Target, putative pterin-4-alpha-carbinolamine dehydratase from Pseudomonadota (possibly one domain of it): MLELLSTDARAALAASGWAPTAGRDAIRKRYQFADFNAAFSFMTRVALKAELMNHHPEWSNSWNVVDITLSTHDANGLTSHDETLAHFIDKAARIAN
Starting binder, a nanobody of 122 residues: QVQLVESGGGVVQAGGSLRLSCAASGSIDNIDYMAWYRQAPGNVRRLVAAINVDDGQTNYEDSVRGRFTISRDNAENTVSLQMNSLKPEDTAIYYCNVHRWNDVLLRYKISWGQGTQVTVSS

Computed backbone of the complex, before any changes:
């Protein structure tokens, strides 16, 4: 069983722009791209990483905007899987621009 | 390792201003973010503002947006927080931190300052 993230790990995610959500232990970030092609390409890169990790985001896309929420349901909160995927997502977003 | 020295805290009347500073030294070449957090009595430590060292992108807590400004001086490795229009609810210990991603351990590495008290009286 994975342990919940430390206060330090949570601080790092917050500084990276991931905001805690209300009602449960999860983090959320909104990304905006130049167009739909950029947003979809970004989502495709994230989807491949998520499948490799067997850890998947809750997300939505509207044209050039992608909203992503991360949590580990089996742990009822944030774990190292969320931390690792959040970092990858931020890296992928930088490349897609 | 990174050493952080905070300064600028104190007691101020509501509506006033303070400027916090945090000087970083040591192994500073690989820092990704510099940030300010605060902890009010009886509450958890929460993000106030952060700045990305590479591209300068900033993030702010909603309650301070428009009143507080985070900035970084690359030449002096200093991050500052200009706090205007202060309210009693801004009373807290303010902590500076820095962090980076470690590709071997697959986690963020973080360093905290000692904290500086800000007290806003009516």
């Amino acid at each position: 069983m994975l342990e919940l993230l430390s206060t330090d790990a949570r601080a790092a995610l917050a500084a990276s722009g991931w905001a805690p959500t209300a009602g449960r232990d999860a983090i959320r970030k909104r990304y905006q791209f130049a167009d739909f092609n950029a947003a979809f390409s970004f989502m495709t890169r994230v989807a491949l990483k998520a499948e490799l990790m067997n850890h998947h985001p809750e997300w939505s896309n509207s044209w050039n905007v992608v909203d992503i929420t991360l949590s580990t349901h089996d742990a009822n909160g944030l774990t190292s899987h969320d931390e690792t995927l959040a970092h990858f997502i931020d890296k992928a977003a930088r490349i897609a621009n | 390792q990174v050493q952080l020295v905070e300064s600028g805290g104190g007691v101020v009347q509501a509506g006033g201003s303070l400027r916090l500073s945090c000087a970083a030294s040591g192994s500073i070449d690989n820092i990704d973010y510099m940030a300010w957090y605060r902890q009010a009595p009886g509450n958890v430590r929460r993000l106030v503002a952060a700045i990305n060292v590479d591209d300068g992108q900033t993030n702010y807590e909603d309650s301070v947006r428009g009143r507080f400004t985070i900035s970084r001086d690359n030449a002096e490795n200093t991050v500052s927080l200009q706090m205007n229009s202060l309210k009693p609810e801004d009373t807290a210990i303010y902590y500076c931190n820095v962090h980076r991603w470690n590709d071997v351990l697959l986690r963020y590495k973080i360093s905290w300052g000692q904290g500086t008290q800000v007290t806003v009286s009516s």
The structures and binding effects described here are all computed; none is measured. Residues are numbered sequentially along each chain shown.

Predicted engagement of the target by the I110L variant intensifies markedly. Position 110 lies in CDR3, the nanobody's third binding loop. In the starting design Ile110 rests against the target's Asp8; Leu110 keeps that contact and adds the target's Ala12. Both side chains are greasy and equal in size, so the likely gain is a branch shape that reaches the small alanine better. I110L is carried forward and becomes part of the parent sequence.

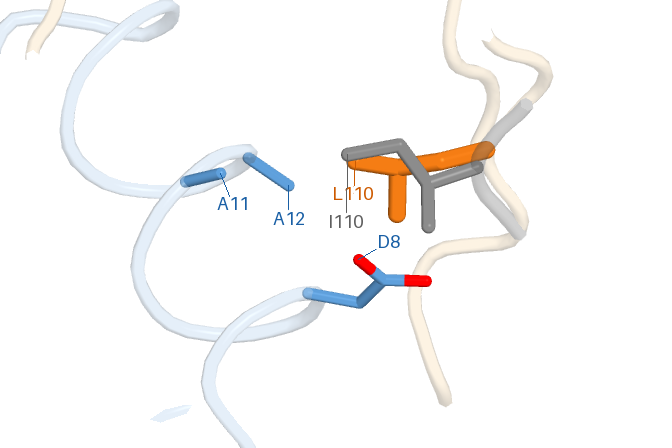
Close-up of I110L, with the old side chain in gray, the new one in orange and the target's Asp8, Ala11 and Ala12 in blue. Each close-up shows one of several predicted models, with close polar atoms joined by dashes; the text goes by what most predictions agree on, which may be fewer bonds.

Relative to the parent sequence, Y108L together with L110F makes the modelled interaction with the target much weaker. Both positions are in CDR3. Tyr108 packs on the target's Ala12, Leu13, Glu83 and His87, and its backbone hydrogen-bonds to Glu83; Leu110 covers Asp8 and Ala12. For the double mutant the model finds no placement it can trust, so there are no new contacts to read. Either substitution, or both, could be responsible. The parent is unchanged.

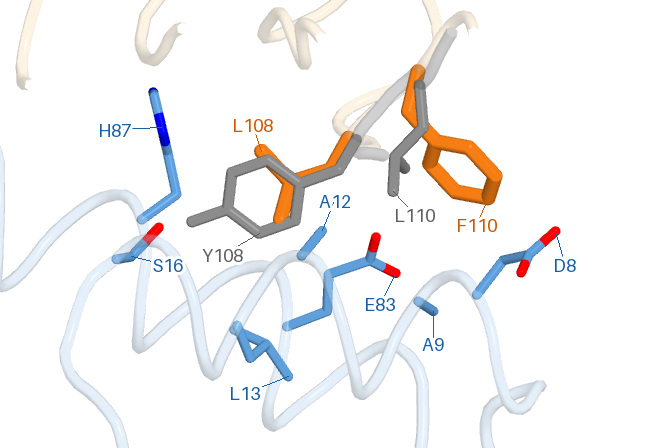
Close-up of Y108L and L110F with the target's Asp8, Ala9, Ala12, Leu13, Ser16, Glu83 and His87.

Entry type: variant. Change: N59K. Verdict: predicted to be strongly destabilizing for binding. In CDR2, the Asn59 side chain hydrogen-bonds to the backbone of the target's Ala15. Lys59 gives up that bond and lies against Gly17 instead, while the binder's Leu47 loses its contact with Ala14. A plausible reason is that a long, charged chain does not replace the compact, neutral amide. Asn59 stays in the parent.

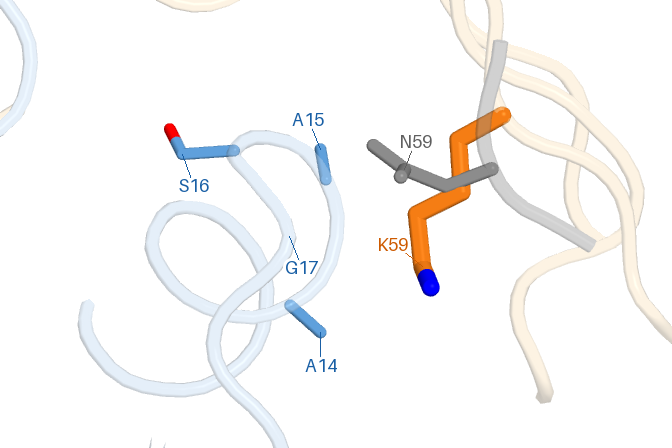
Close-up of N59K with the target's Ala14, Ala15, Ser16 and Gly17.

The paired Y33R and R107V substitutions are predicted to reduce affinity for the target. Tyr33, in CDR1, packs on the target's Ala15 and Ser16. Arg33 keeps both contacts and adds a hydrogen bond to Ser16, but it also brings its positive charge close to the target's Arg94, and that repulsion may contribute to the loss. In CDR3, Arg107 makes only marginal contact with Glu83, whereas Val107 packs on it. Elsewhere, Asp54 gains a salt bridge with Arg94, and Asn59 a hydrogen bond to the backbone of Ala14. The mutant is weaker despite these gains, and the two substitutions cannot be separated. Neither is kept.

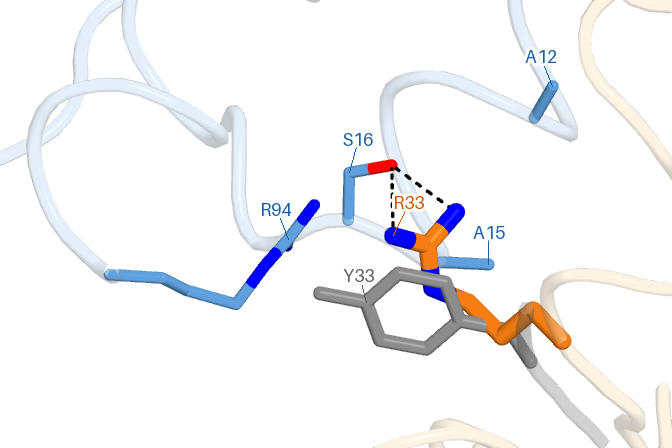
Close-up of Y33R with the target's Ala12, Ala15, Ser16 and Arg94.

Predicted engagement of the target by the variant carrying R107K and L110F wanes sharply. Lys107 keeps the positive charge of Arg107 and the same slight contact with the target's Glu83. Phe110 holds on to Asp8 and Ala12 and even adds Ala9. The contact list therefore does not explain the drop. The ring may be too bulky for a spot that suits leucine, but that is only an inference, and the lysine was changed alongside it. The parent keeps Arg107 and Leu110.

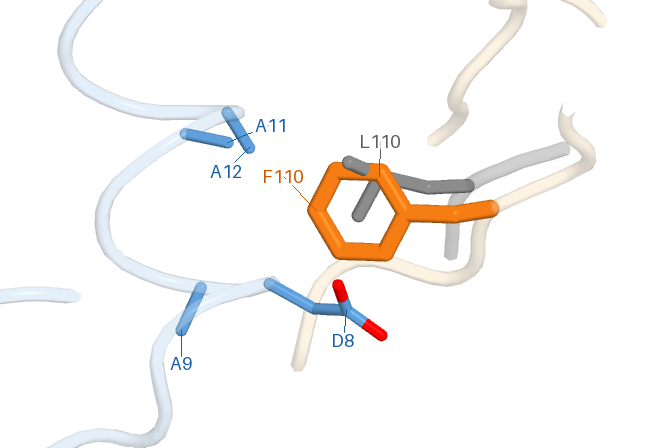
Close-up of L110F with the target's Asp8, Ala9, Ala11 and Ala12.

Relative to the parent sequence, N59S combined with Y108N makes the modelled interaction with the target much weaker. Ser59 is shorter than the asparagine that bonds to the backbone of Ala15, and Asn108 lacks the aromatic ring that Tyr108 lays over Ala12, Leu13, Glu83 and His87. The mutant yields no dependable pose, so how each new side chain sits is unknown, as is its share of the loss. Both substitutions are dropped.

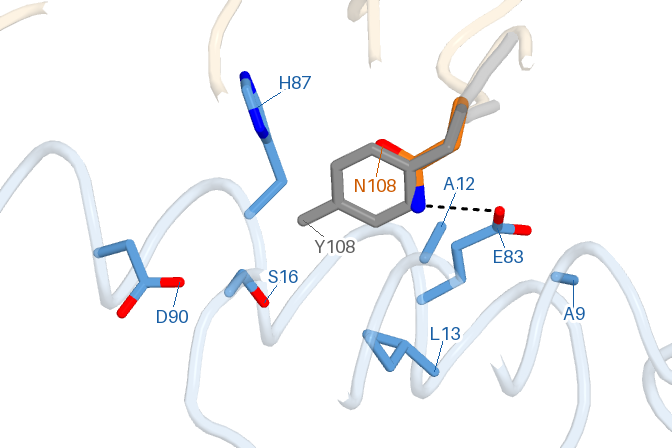
Close-up of Y108N with the target's Ala9, Ala12, Leu13, Ser16, Glu83, His87 and Asp90.

Entry type: variant. Change: N52H with H99N. Verdict: predicted to be stabilizing for binding. In CDR2, Asn52 scarcely meets the target's Arg94, whereas His52 packs on it and hydrogen-bonds to it. In CDR3, His99 packs on Ala12, and the smaller Asn99 does the same. The new contacts at Arg94 make position 52 the more visible source of improvement, though the pair is never split. Both substitutions enter the parent sequence.

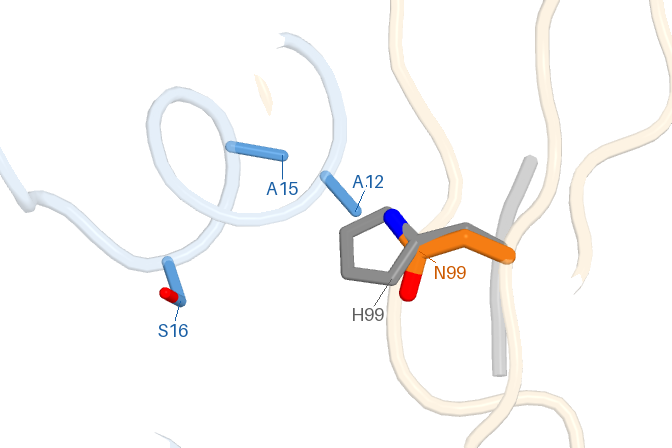
Close-up of H99N with the target's Ala12, Ala15 and Ser16.

The Y108L substitution, now made alone, is predicted to reduce affinity for the target by a large margin. In the current parent, Tyr108 packs on Ala12, Leu13 and Glu83, with its backbone hydrogen-bonded to Glu83. Leu108 retains every one of these contacts, so the list does not account for the loss. What leucine lacks is the aromatic ring and the hydroxyl, and one or both probably matter here. Tyr108 remains.

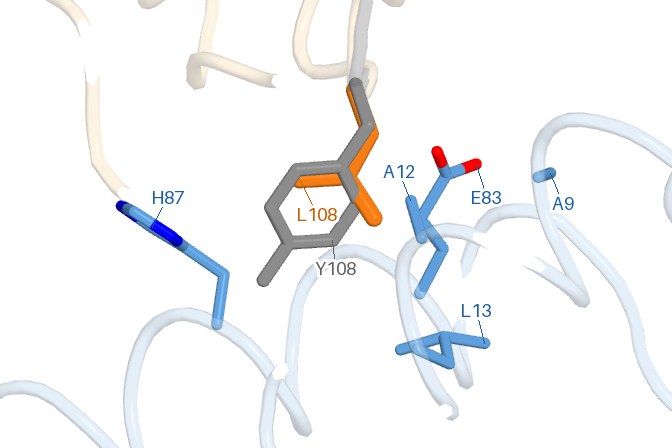
Close-up of Y108L with the target's Ala9, Ala12, Leu13, Glu83 and His87.

Predicted engagement of the target by the variant with Y33D and Y108Q wanes sharply. In the parent, Tyr33 packs on the target's Ala15 and Ser16 and hydrogen-bonds to Arg94. Asp33 and Gln108 each replace an aromatic side chain with a smaller polar one, which probably costs packing surface at both places. The model offers no reliable pose, so the damage cannot be divided between them. The parent sequence stands.

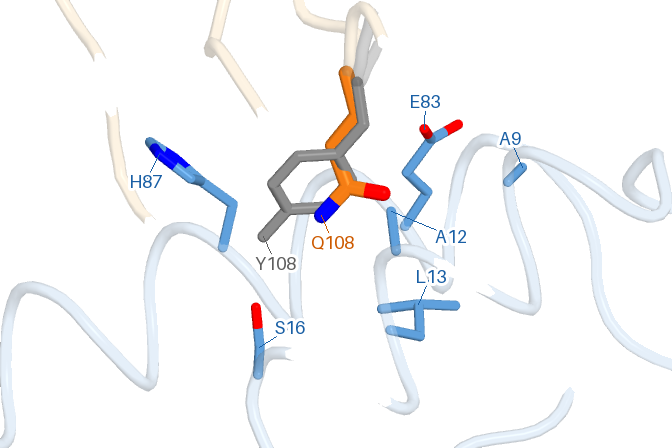
Close-up of Y108Q with the target's Ala9, Ala12, Leu13, Ser16, Glu83 and His87.

Relative to the parent sequence, Y33L plus N99R makes the modelled interaction with the target weaker. Leu33 still packs on Ala15 but loses Ser16 and the hydrogen bond to Arg94. Arg99 keeps Ala12 and adds hydrogen bonds to its backbone and to Ser16. Tyr108 also gains a hydrogen bond to His87, while Leu47 loses Ala14 and Asp55 loses its salt bridge with Arg94. The contacts lost around Arg94 may outweigh the new ones, but the mutant does not show which substitution is to blame. Tyr33 and Asn99 are retained.

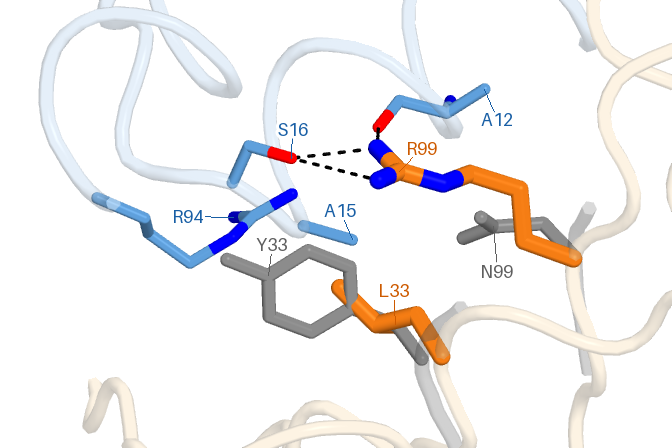
Close-up of Y33L and N99R with the target's Ala12, Ala15, Ser16 and Arg94.

Entry type: variant. Change: D55L with L110N. Verdict: predicted to be strongly destabilizing for binding. In CDR2, Asp55 forms a salt bridge with the target's Arg94; Leu55 merely packs on that residue, and His52 loses both of its contacts there. In CDR3, Asn110 gains a hydrogen bond to the backbone of Asp8 but gives up Ala12. A polar side chain is a poor match for the nonpolar alanine, which may be part of the cause. The effects remain entangled, and the parent is kept.

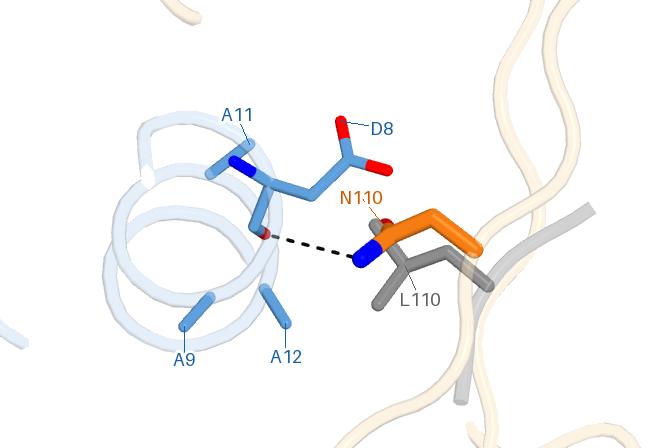
Close-up of L110N with the target's Asp8, Ala9, Ala11 and Ala12.

The joint I31L and D32E substitutions are predicted to enhance affinity for the target. Both lie in CDR1, and in the parent neither residue has a steady contact with the target. Leu31 still has none. Glu32 hydrogen-bonds to the target's His87, probably because it carries the same negative charge as aspartate on a longer chain. That makes position 32 the likelier contributor, although the two are not tested apart. Both join the parent sequence.

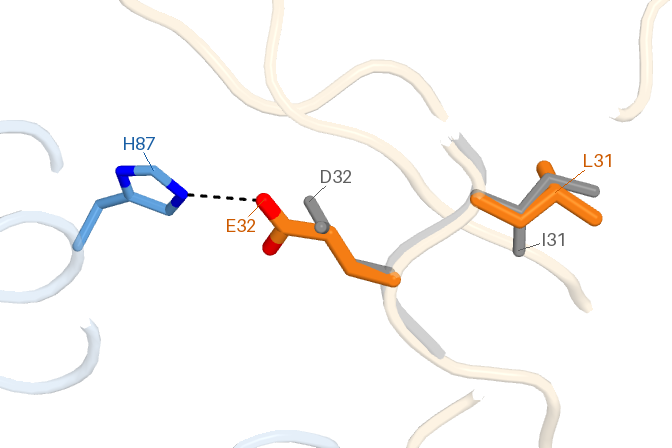
Close-up of D32E and I31L with the target's His87.

Predicted engagement of the target by the Y108G variant wanes sharply. Tyr108 now packs on Ala12, Leu13, Glu83 and His87. Glycine has no side chain to do so, and the binder shifts to a different pose in which Gly108 only grazes Ser6, Asp8, Ala9 and Glu83. Trp101 loses Thr84 and Leu110 loses Ala12. The missing bulk is the probable reason. The parent keeps its tyrosine.

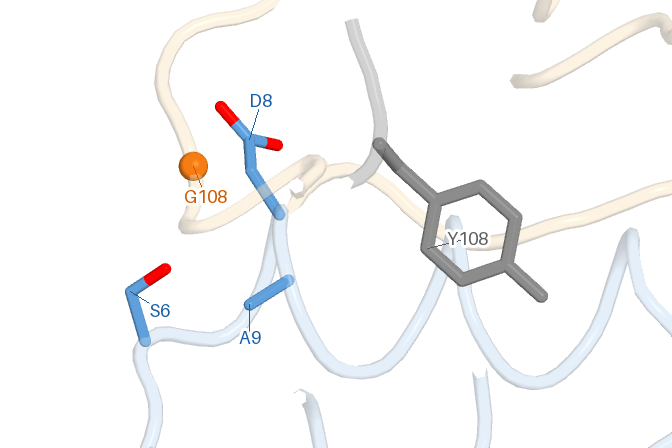
Close-up of Y108G, the old binder laid onto the new pose, with the target's Ser6, Asp8 and Ala9.

Relative to the parent sequence, E32P with L106V makes the modelled interaction with the target much weaker. Pro32 cannot form the hydrogen bond that Glu32 makes to His87. In CDR3, the backbone of Leu106 hydrogen-bonds to the target's Thr84; Val106 packs on Thr84 without that bond, and Tyr108 loses His87. Lost polar contacts are a reasonable explanation, but the pair does not reveal which matters more. Neither substitution is carried forward.

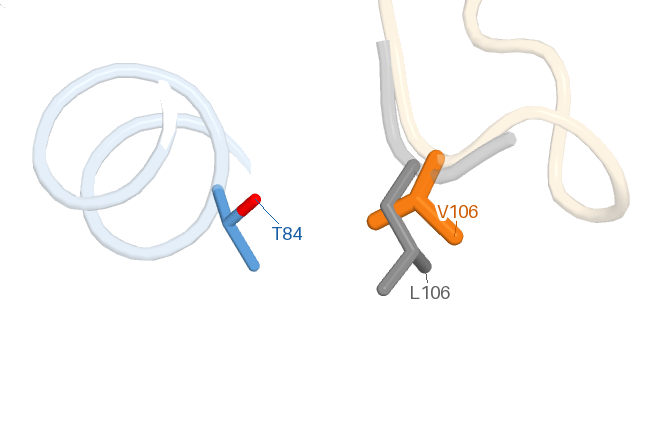
Close-up of L106V with the target's Thr84.

Entry type: variant. Change: N99K. Verdict: predicted to be strongly destabilizing for binding. Asn99 packs on the target's Ala12. Lys99 does too, and adds hydrogen bonds to the backbone of Ala12 and to Ser16. The contacts improve on paper while the prediction falls, so they do not explain it. One possible cost is placing a positive charge against a largely nonpolar alanine surface. Asn99 stays.

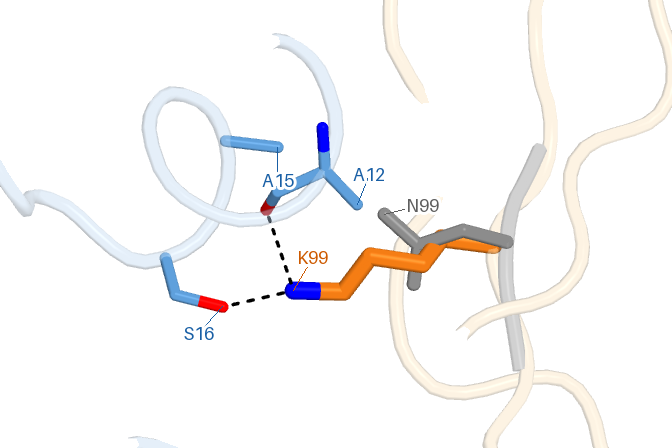
Close-up of N99K with the target's Ala12, Ala15 and Ser16.

The N59D substitution is predicted to reduce affinity for the target by a large margin. Aspartate is nearly the same size as asparagine but swaps a neutral amide for a negative charge. Asn59 hydrogen-bonds to the backbone of Ala15; with Asp59 the model gives no pose worth relying on. Since size barely changes, the charge is the likely problem. The parent is unaltered.

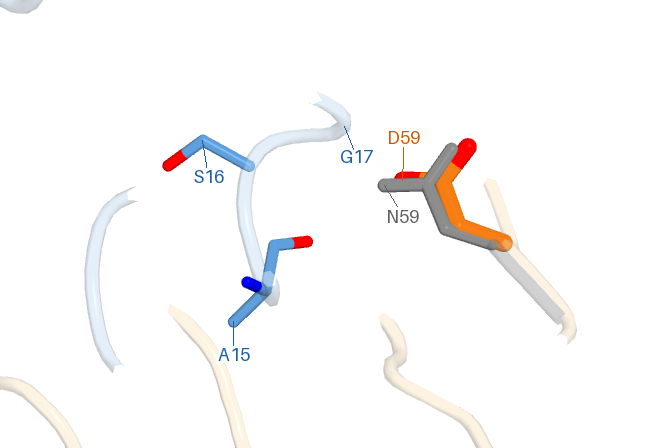
Close-up of N59D, the variant laid onto the earlier design's pose, with the target's Ala15, Ser16 and Gly17.

Predicted engagement of the target by the D55W variant persists essentially unchanged. Asp55 holds the target's Arg94 through a salt bridge; Trp55 packs on the same arginine instead. The broad aromatic surface may compensate for the lost charge pairing. With no clear gain, Asp55 remains in the parent.

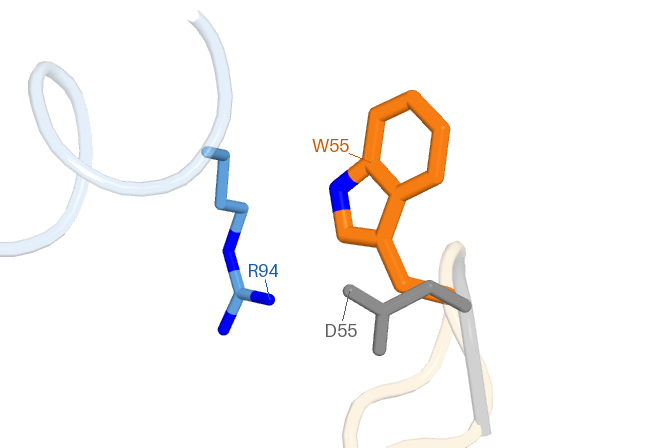
Close-up of D55W with the target's Arg94.

Relative to the parent sequence, D54E makes the modelled interaction with the target neither stronger nor weaker. Asp54, in CDR2, has no steady contact with the target, and neither does Glu54. The charge is the same and only the length differs, so a flat result is unsurprising. Asp54 is kept.

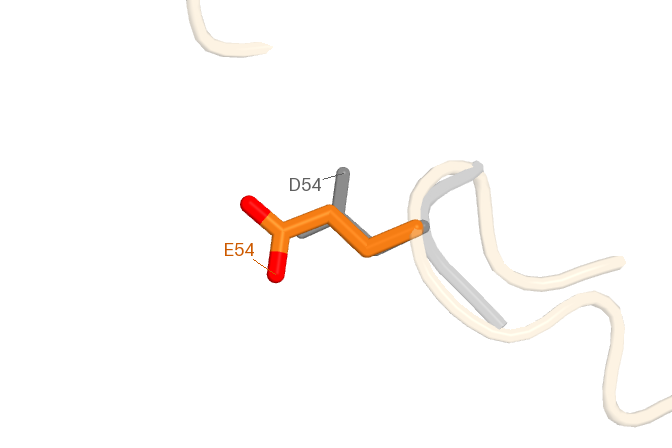
Close-up of D54E, with no target residue close enough to be drawn.

The best design overall is the mutant that introduced I31L and D32E, which also carries I110L, N52H and H99N. It is predicted to bind far better than the starting nanobody: QVQLVESGGGVVQAGGSLRLSCAASGSIDNLEYMAWYRQAPGNVRRLVAAIHVDDGQTNYEDSVRGRFTISRDNAENTVSLQMNSLKPEDTAIYYCNVNRWNDVLLRYKLSWGQGTQVTVSS

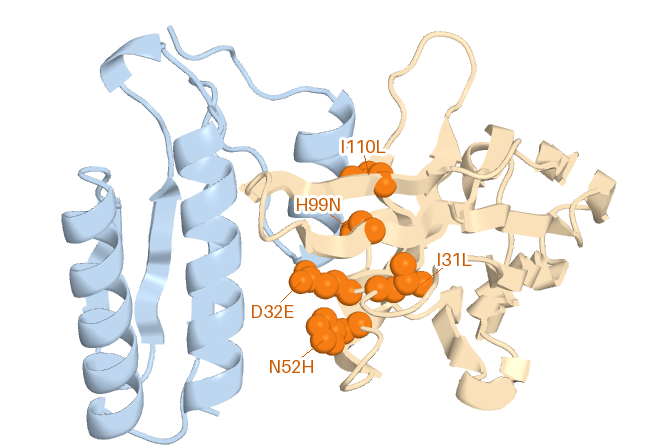
The whole final complex, with the target in pale blue, the binder in pale orange and the side chains that differ from the start as orange spheres.

The predictions favor a binder that fits a small, alanine-rich helical surface and meets the polar residues around it. Position 108 wants tyrosine: leucine and glycine each fail alone, and asparagine and glutamine fail in pairs. Position 59 wants asparagine, whose side chain reaches the backbone of Ala15; lysine and aspartate fail alone, and serine fails in a pair. Position 110 favors leucine over isoleucine, while phenylalanine and asparagine appear only in losing pairs. At 99, a small neutral asparagine is preferable to lysine, and arginine also does poorly, though in company.

Around the rim, histidine at 52 for Arg94 and glutamate at 32 for His87 look helpful, but each arrived with a partner. Tyrosine at 33 also seems worth keeping, on evidence from pairs alone. Positions 54 and 55 are more forgiving: glutamate at 54 and tryptophan at 55 cost nothing noticeable. Tyr37, Leu47, Ala50, Trp101 and Trp112 touch the target too, but were never varied. The main things to avoid are losing the ring at 108, putting a charge at 59 or a lysine at 99, and assuming that more contacts mean tighter predicted binding.